Shaping a minibinder for a Crp/Fnr family regulator

A protein surface that mixes oily side chains with polar and charged ones poses a chemical problem: a binder must shield the first kind from water while leaving the second suitable partners. The largely helical site on this target, a Crp/Fnr family transcriptional regulator from Catenibacterium, presented such a mixture to a 74-residue minibinder.

Target sequence: MKEIKDKLLIEKYSDSISSYVHLDNVSLQMFEFEKGELMIQPSFHFHSIYFLVKGSVNVYSIQADGRQFVTGVKKEIPILGDIEFVTKKKPHLFVEALENVVVLSIDTLRYEKELNEDVLFLHSVIHSCVDIIQSAQHEQNFMSLEEKVIAYMKYQCDDHILRRIEKTSEILHCSRRQLQRVLHELVEKDILTKLSKGVYCFKK

Starting binder sequence: SEDEAYEDLKRLLRAIRRVARLEGVEDPEYEAEAREFERRLERRDVDDYVEFLEAFARFYYDYARRILRHMARR

Structure prediction before any mutation:
Amino acid sequence: MKEIKDKLLIEKYSDSISSYVHLDNVSLQMFEFEKGELMIQPSFHFHSIYFLVKGSVNVYSIQADGRQFVTGVKKEIPILGDIEFVTKKKPHLFVEALENVVVLSIDTLRYEKELNEDVLFLHSVIHSCVDIIQSAQHEQNFMSLEEKVIAYMKYQCDDHILRRIEKTSEILHCSRRQLQRVLHELVEKDILTKLSKGVYCFKK
Amino acid sequence: SEDEAYEDLKRLLRAIRRVARLEGVEDPEYEAEAREFERRLERRDVDDYVEFLEAFARFYYDYARRILRHMARR
């Protein structure tokens, strides 16, 4: 984590978050994270609100059996640390930078009163909570989509080759982007091989 | 506007209740609290809006955490 102290840059990005929080009564810091850095992690109290102004993060938990439960990838200006601010509890979820990430940060120990009196901010955190739940529900459907893709290729493709991304997405009731993401993940898992643009077969 | 804010909160309340139902994790105590929040929103039975929002946010995040924990265990 590296602090960026360029006041002009902070002011430039502050406009992008002014619709989520009243800035008159709080001070902003700016931080940069490198790919793979843990921005929020269990075991420690977290005392900041981050607004993600550049880059993307992965939000997930690790279960007792070591399995990862992904709640989603955030790319737009989401609020981070809102769960900890609202509940006053330690983090349950990891937030990991997927690329270079820049945040605007508010110290919640210092500005707890101002944030709790900011109606705009309180609405913003409630909407952020909905996004977390809906993203987690989407990820669960996406994992089920992996099973649907495999079954589709085995039982509805004559040669076990997927060739028609757009048609397949219609048959499986998913978006083209969701299907492409699933196909990419199945290739990374060595379940599928990409033969050419938009064409996939089983690795074995 | 004030009307838009109340309608927005009612929409959000219905959204989390729908997710809980679809995931099969509805909880009688959380549902009772949700019905009370909905009643207060419908009747504009809110004296201090900031205090109401803090309570609503706390309830919302607590219910959301329950739903997420259930999803993670599947």

All structures and binding effects here were computed rather than measured, and they may be mistaken. Each variant was built from and compared with the working design, meaning the best one up to that point.

Trial 1. Glutamate in place of the binder's Ala57, with methionine in place of Arg65, was predicted to weaken binding greatly. Ala57 had rested against the target's Ile126, and Arg65 had hydrogen-bonded to the target's His92. The variant could not be placed reliably, so its contacts were unknown. A larger, charged side chain against isoleucine was a plausible cause, but the changes were not tested apart. Neither was kept.

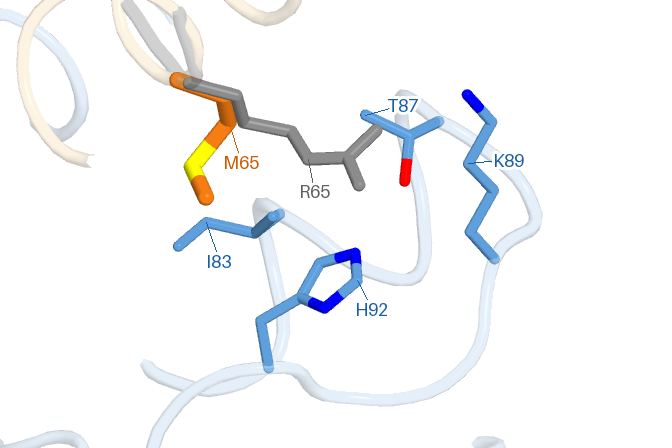
Methionine in place of Arg65 near target Ile83, Thr87, Lys89 and His92, with the old side chain gray, the new one orange and target residues blue. Dashes in these pictures mark polar contacts in a single prediction; only those that persist from model to model count as bonds in the text.

Trial 2. Leucine in place of Arg65 gave a large predicted gain. Although the arginine had bonded to the target's His92, it had also held a positive charge near the target's Lys89. Leucine instead lay against target Ile83, and the binder's Arg58 gained contact with target Thr87. Relief of charge repulsion, perhaps helped by the nonpolar contact, probably outweighed the lost hydrogen bond. This variant became the working design.

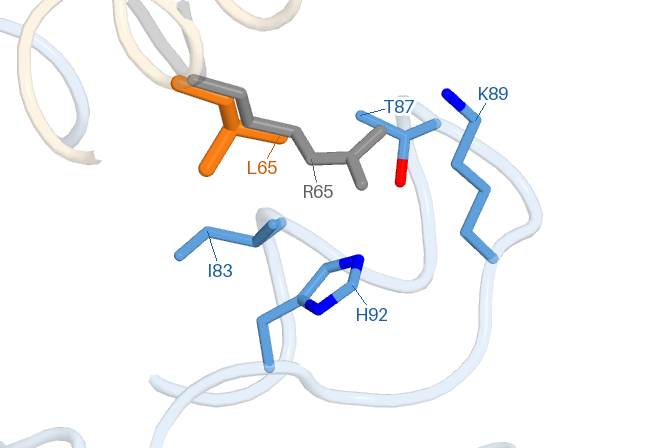
Leucine in place of Arg65, with target Ile83, Thr87, Lys89 and His92.

Trial 3. With valine in place of Leu12 and arginine in place of Tyr61, predicted affinity fell sharply. Leu12 had touched target His127 and Val130. Tyr61 had nestled among target Ile83, Val86, Val125 and Cys129, hydrogen-bonding to Asp82 and the Val125 backbone. No dependable model of the new complex emerged. Arginine would probably suit that mostly nonpolar pocket poorly, though the shorter valine may also have contributed. Both changes were dropped.

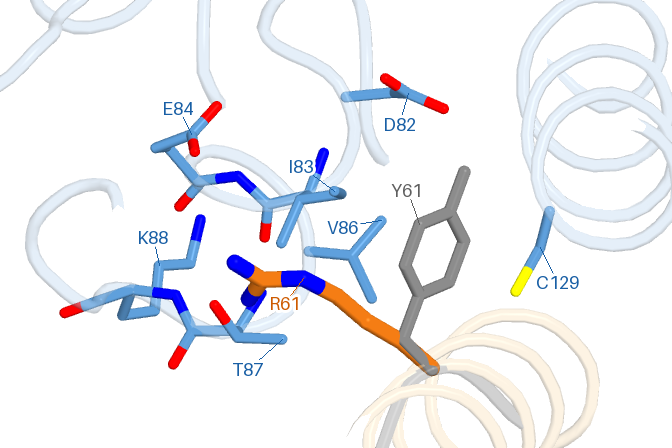
Arginine in place of Tyr61, with target residues including Asp82, Ile83, Val86 and Cys129.

Trial 4. Methionine in place of Leu53 and threonine in place of Arg74 greatly reduced predicted binding. Leu53, on the binder's third helix, had met target Val119, Leu122 and His123, and methionine lost the Val119 contact. At the binder's tail, threonine hydrogen-bonded to target Gln140, which arginine had only grazed. Branched leucine may have fitted its patch in a way that a bond at the chain's end could not make up for. The working design stayed as it was.

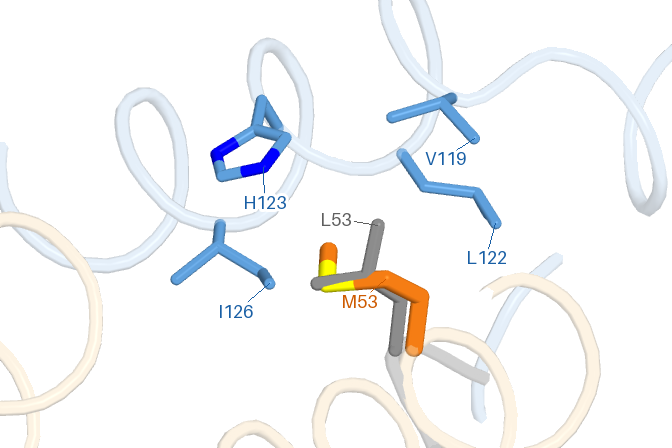
Methionine in place of Leu53, with target Val119, Leu122, His123 and Ile126.

Trial 5. Glutamate in place of Leu22 and alanine in place of Val25 were predicted to strengthen binding. Neither original residue had engaged the target consistently. Glu22, on the first helix, now hydrogen-bonded to target Gln137, as did the binder's neighbouring Glu23, while Ala25 in the loop found no partner. Carboxylates pair well with a glutamine amide, which offered a likely explanation, although other contacts also shifted and an indirect effect of Ala25 remained possible. Both changes were carried forward.

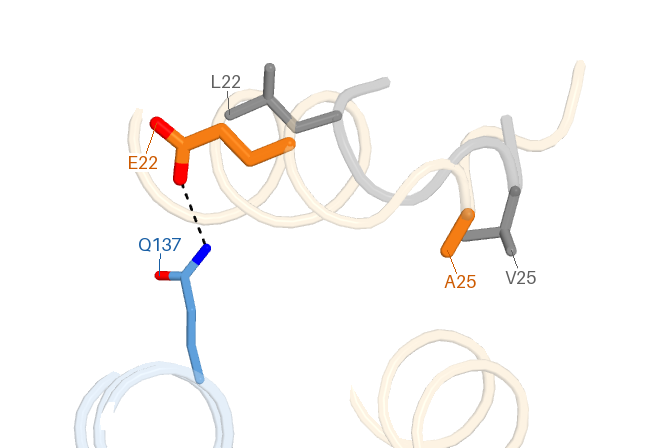
Glutamate in place of Leu22 and alanine in place of Val25, with target Gln137.

Trial 6. Phenylalanine in place of Tyr61, with leucine in place of Ala64, produced a large predicted loss. Phenylalanine preserved the ring's packing but, lacking a hydroxyl, gave up the hydrogen bonds to target Asp82 and the Val125 backbone. Leu64 reached target Ile83, Cys129, Ile132 and Ile133, far more than alanine had, while the binder's Leu68 lost its hold on target Ile133. Either unpaired polar groups or crowding could have explained the loss, and the pair was set aside.

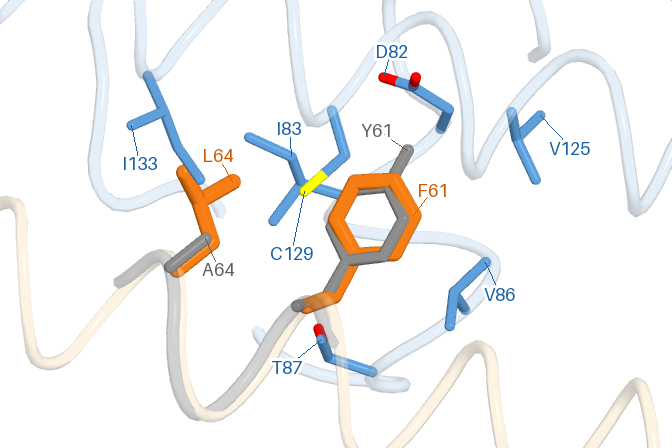
Phenylalanine in place of Tyr61 and leucine in place of Ala64, with target residues including Asp82, Val125, Cys129 and Ile133.

Trial 7. Leucine in place of Ile16 and lysine in place of Arg74 left predicted binding about the same. Leucine only brushed target Ile133, where isoleucine had sat more closely, and lysine skimmed target Arg67 just as arginine had. These conservative exchanges apparently disturbed little that mattered. They were not adopted.

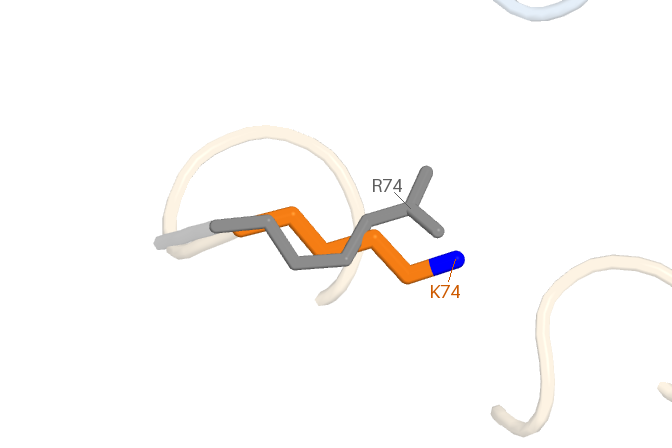
Lysine in place of Arg74, with no target residue near enough to be drawn.

Trial 8. With glutamate in place of Met71, the design was predicted to bind far worse. Methionine had spread across target Phe69, Ala136, Gln137 and Gln140, whereas glutamate made only glancing contact with Phe69 and Ala136. The binder's first helix also lost contacts, including the bond from Glu23 to target Gln137. As the sole change, this implicated position 71 directly: a flexible, nonpolar side chain probably suited the aromatic ring and alanine better than a water-seeking carboxylate. Methionine stayed.

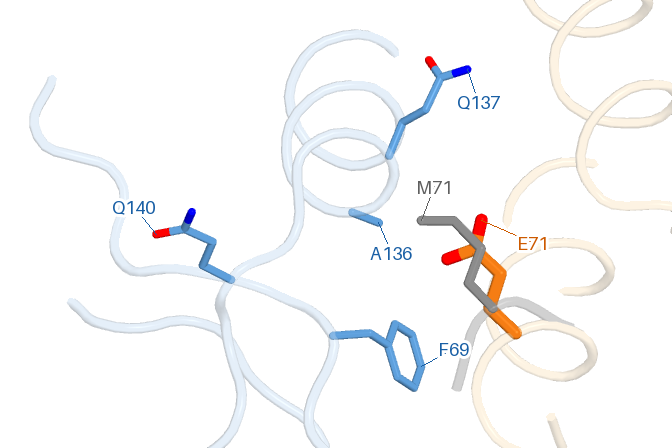
Glutamate in place of Met71, with target Phe69, Ala136, Gln137 and Gln140.

Trial 9. Phenylalanine in place of Ala64 and proline in place of Leu68 were predicted to weaken binding severely. Ala64 had sat just within reach of target Cys129 and Ile133, and Leu68 had leaned on that same isoleucine. The variant had no trustworthy bound arrangement. Proline lacks the backbone hydrogen that a helix needs and may have distorted the third helix, while phenylalanine may have been too bulky. Neither was retained.

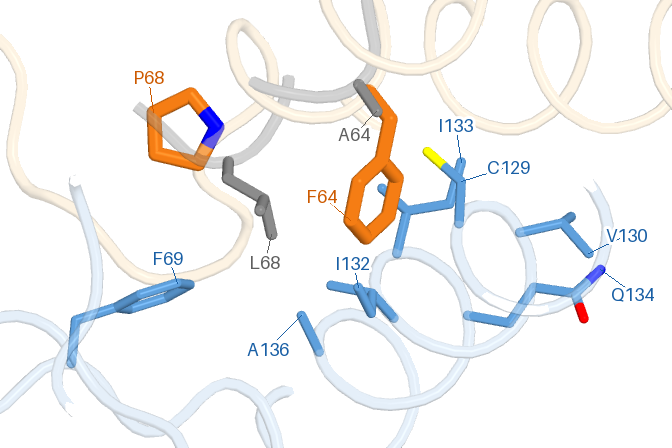
Proline in place of Leu68 and phenylalanine in place of Ala64, with target residues including Phe69, Cys129, Ile132 and Ile133.

Trial 10. With arginine in place of Leu53 and alanine in place of Glu54, predicted affinity fell steeply. Leu53 had covered target Val119, Leu122 and His123, and Glu54 had touched target Asn116. The new complex was too uncertain to interpret. Together with trial 4, the result suggested that this patch favored leucine's shape and lack of charge, though each trial included a second change. The variant was discarded.

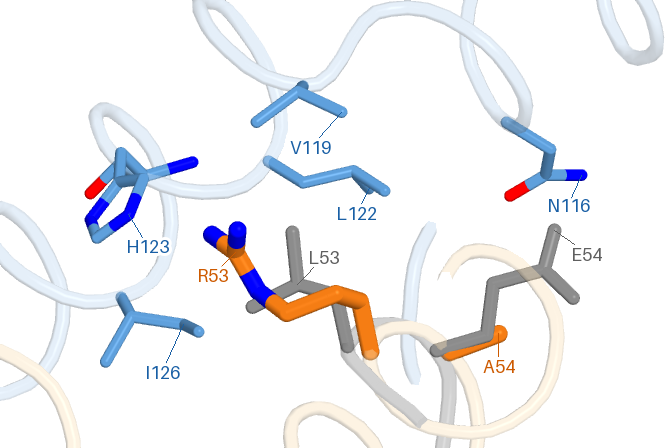
Arginine in place of Leu53 and alanine in place of Glu54, with target Asn116, Val119, Leu122, His123 and Ile126.

Trial 11. Threonine in place of Glu23 and serine in place of Ala64 reduced predicted binding. Threonine still touched target Gln137 but no longer hydrogen-bonded to it. Serine, like alanine, made slight contact with target Cys129 and Ile133. The cost could have come from the missing bond or from a hydroxyl in nonpolar surroundings. The working design was unaltered.

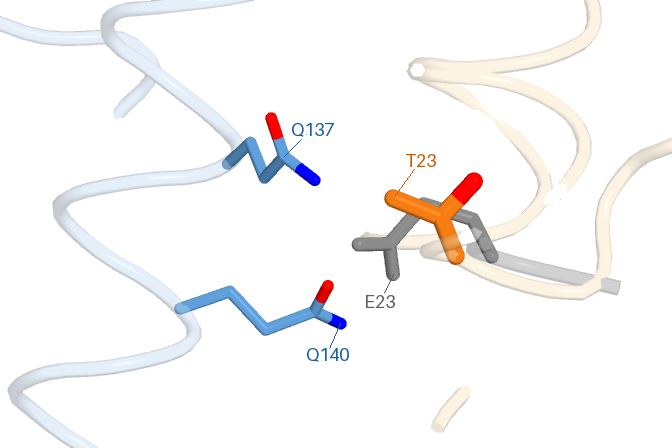
Threonine in place of Glu23, with target Gln137 and Gln140.

Trial 12. With serine in place of Glu23 and glutamate in place of Leu65, predicted binding was essentially unchanged. Serine let go of target Gln137, while Glu65 traded packing against target Ile83 and His92 for a salt bridge to Lys89. The bridge may have offset the losses, or the Glu23 bond may have mattered little. Tolerance of glutamate also fitted the idea that positive charge had been arginine's drawback at position 65. Glu23 and Leu65 remained.

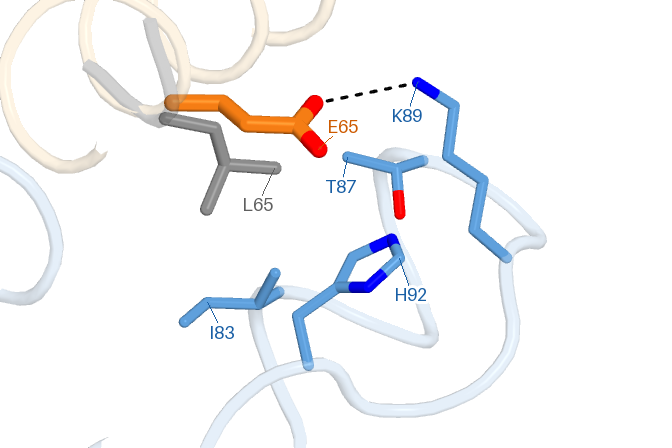
Glutamate in place of Leu65, with target Ile83, Thr87, Lys89 and His92.

Trial 13. Phenylalanine in place of Leu12 and methionine in place of Arg69 brought no clear predicted gain or loss. The ring met the same target residues as leucine had: Ile126, His127 and Val130. Met69 added contact with target His92, but the binder's Asp8 lost its hydrogen bond and packing with target His127. These effects may have cancelled, and the changes were not taken forward.

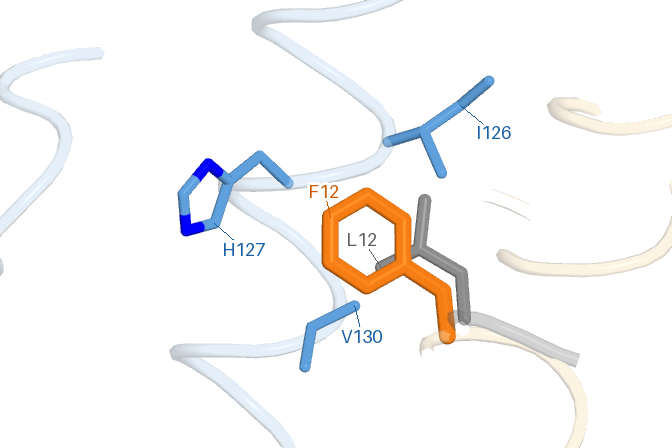
Phenylalanine in place of Leu12, with target Ile126, His127 and Val130.

Trial 14. A variant with glycine in place of Ala15 and tyrosine in place of Leu68 was predicted to bind worse. Glycine gave up alanine's light touch on target Val130 and Gln134. Tyrosine left target Ile133 for Ser61, Phe69, Thr71 and Leu93, forming hydrogen bonds there, and the binder's Ile16 also parted from target Ile133. Glycine's tendency to loosen helices, or the altered packing around that isoleucine, may have outweighed the new contacts. Neither change was kept.

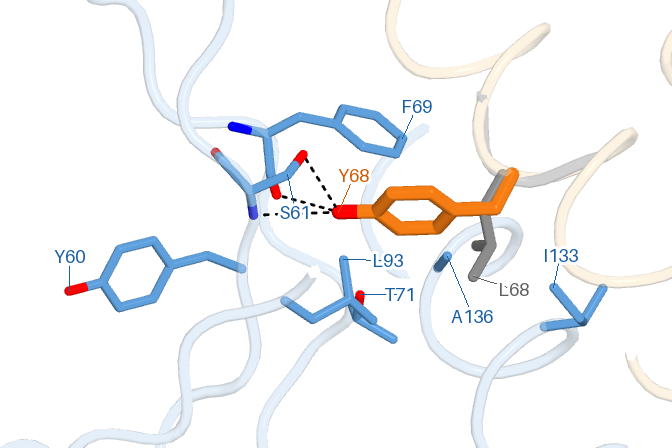
Tyrosine in place of Leu68, with target residues including Ser61, Phe69, Thr71, Leu93 and Ile133.

Trial 15. With leucine in place of Ala15 and methionine in place of Tyr60, predicted affinity rose. Leu15 settled onto target Val130, which alanine had scarcely reached. Met60 kept tyrosine's contact with target Ile126 but not those with Cys129 and Val130. The binder's Leu9 and Glu54 gained contacts with target Ile126 and Leu122, respectively. The two binder helices may have shared this nonpolar surface more comfortably, though neither change could be credited alone. Both entered the working design.

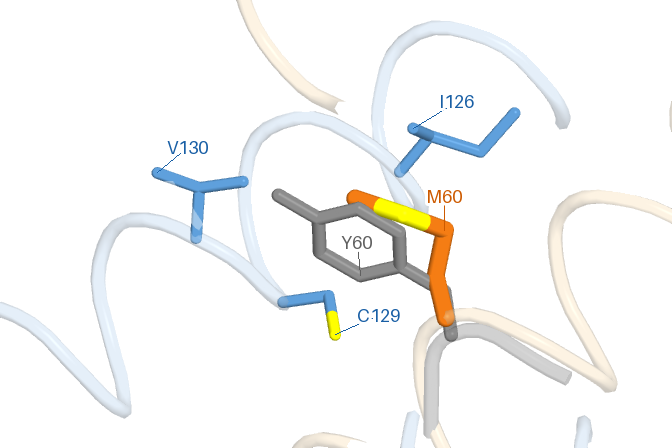
Methionine in place of Tyr60, with target Ile126, Cys129 and Val130.

Trial 16. Alanine in place of Glu22 and leucine in place of Ala64 left predicted affinity roughly level. Both binder positions 22 and 23 lost their hydrogen bonds to target Gln137, and the binder's Met60 slipped off target Ile126. Leu64 added target Ile83, Cys129 and Ile132 to alanine's contact with Ile133, perhaps compensating. Because leucine was tolerated here, the missing Tyr61 hydroxyl became the likelier cause of the loss in trial 6. The pair was not adopted.

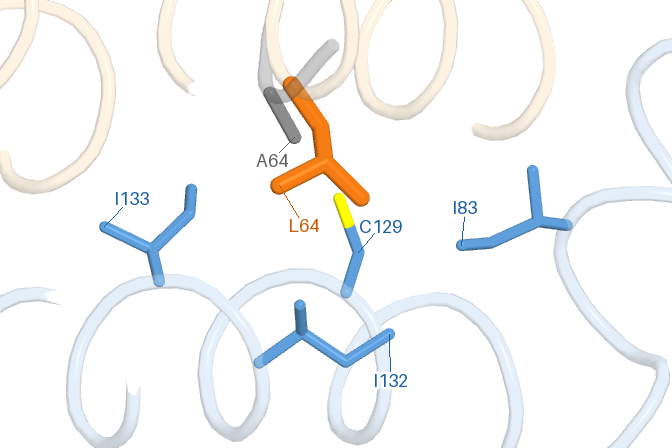
Leucine in place of Ala64, with target Ile83, Cys129, Ile132 and Ile133.

The best design overall came from trial 15. It differed from the start by Leu15, Glu22, Ala25, Met60 and Leu65, had a confidently modelled interface, and was predicted to bind far better.

Final binder sequence: SEDEAYEDLKRLLRLIRRVAREEGAEDPEYEAEAREFERRLERRDVDDYVEFLEAFARFMYDYALRILRHMARR

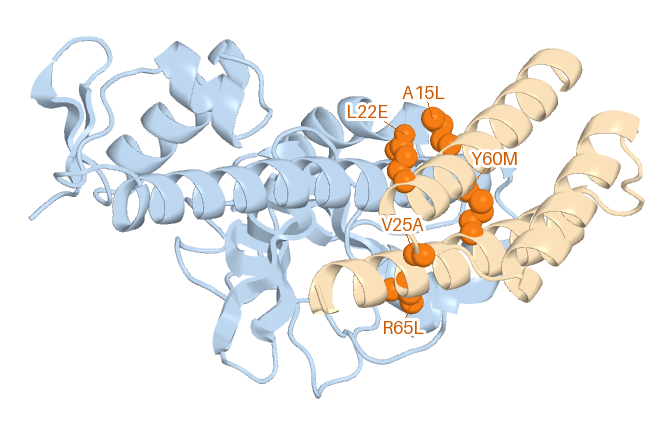
The whole final complex, with the target pale blue, the binder pale orange and the side chains that differ from the start as orange spheres.

For this target, the predictions favored a nonpolar core with well-placed polar partners. The binder's third helix carried much of the interface: leucine at 53 against target Val119, Leu122 and His123; tyrosine at 61, bonded to target Asp82 and the Val125 backbone; and methionine at 71 over target Phe69 and Ala136. Near target Lys89, position 65 favored leucine over arginine and appeared to accept glutamate. Paired changes supported leucine at 15 with methionine at 60, and glutamate at 22, facing target Gln137, with alanine at 25. Position 12 accommodated leucine or phenylalanine, and position 64 alanine or, in one setting, leucine.

The predictions argued most directly against arginine at 65 and glutamate at 71. With less certainty, because those changes came in pairs, they also disfavored charge at 53, 57 or 61, methionine at 53, removal of the Tyr61 hydroxyl, and proline or glycine within the contacting helices.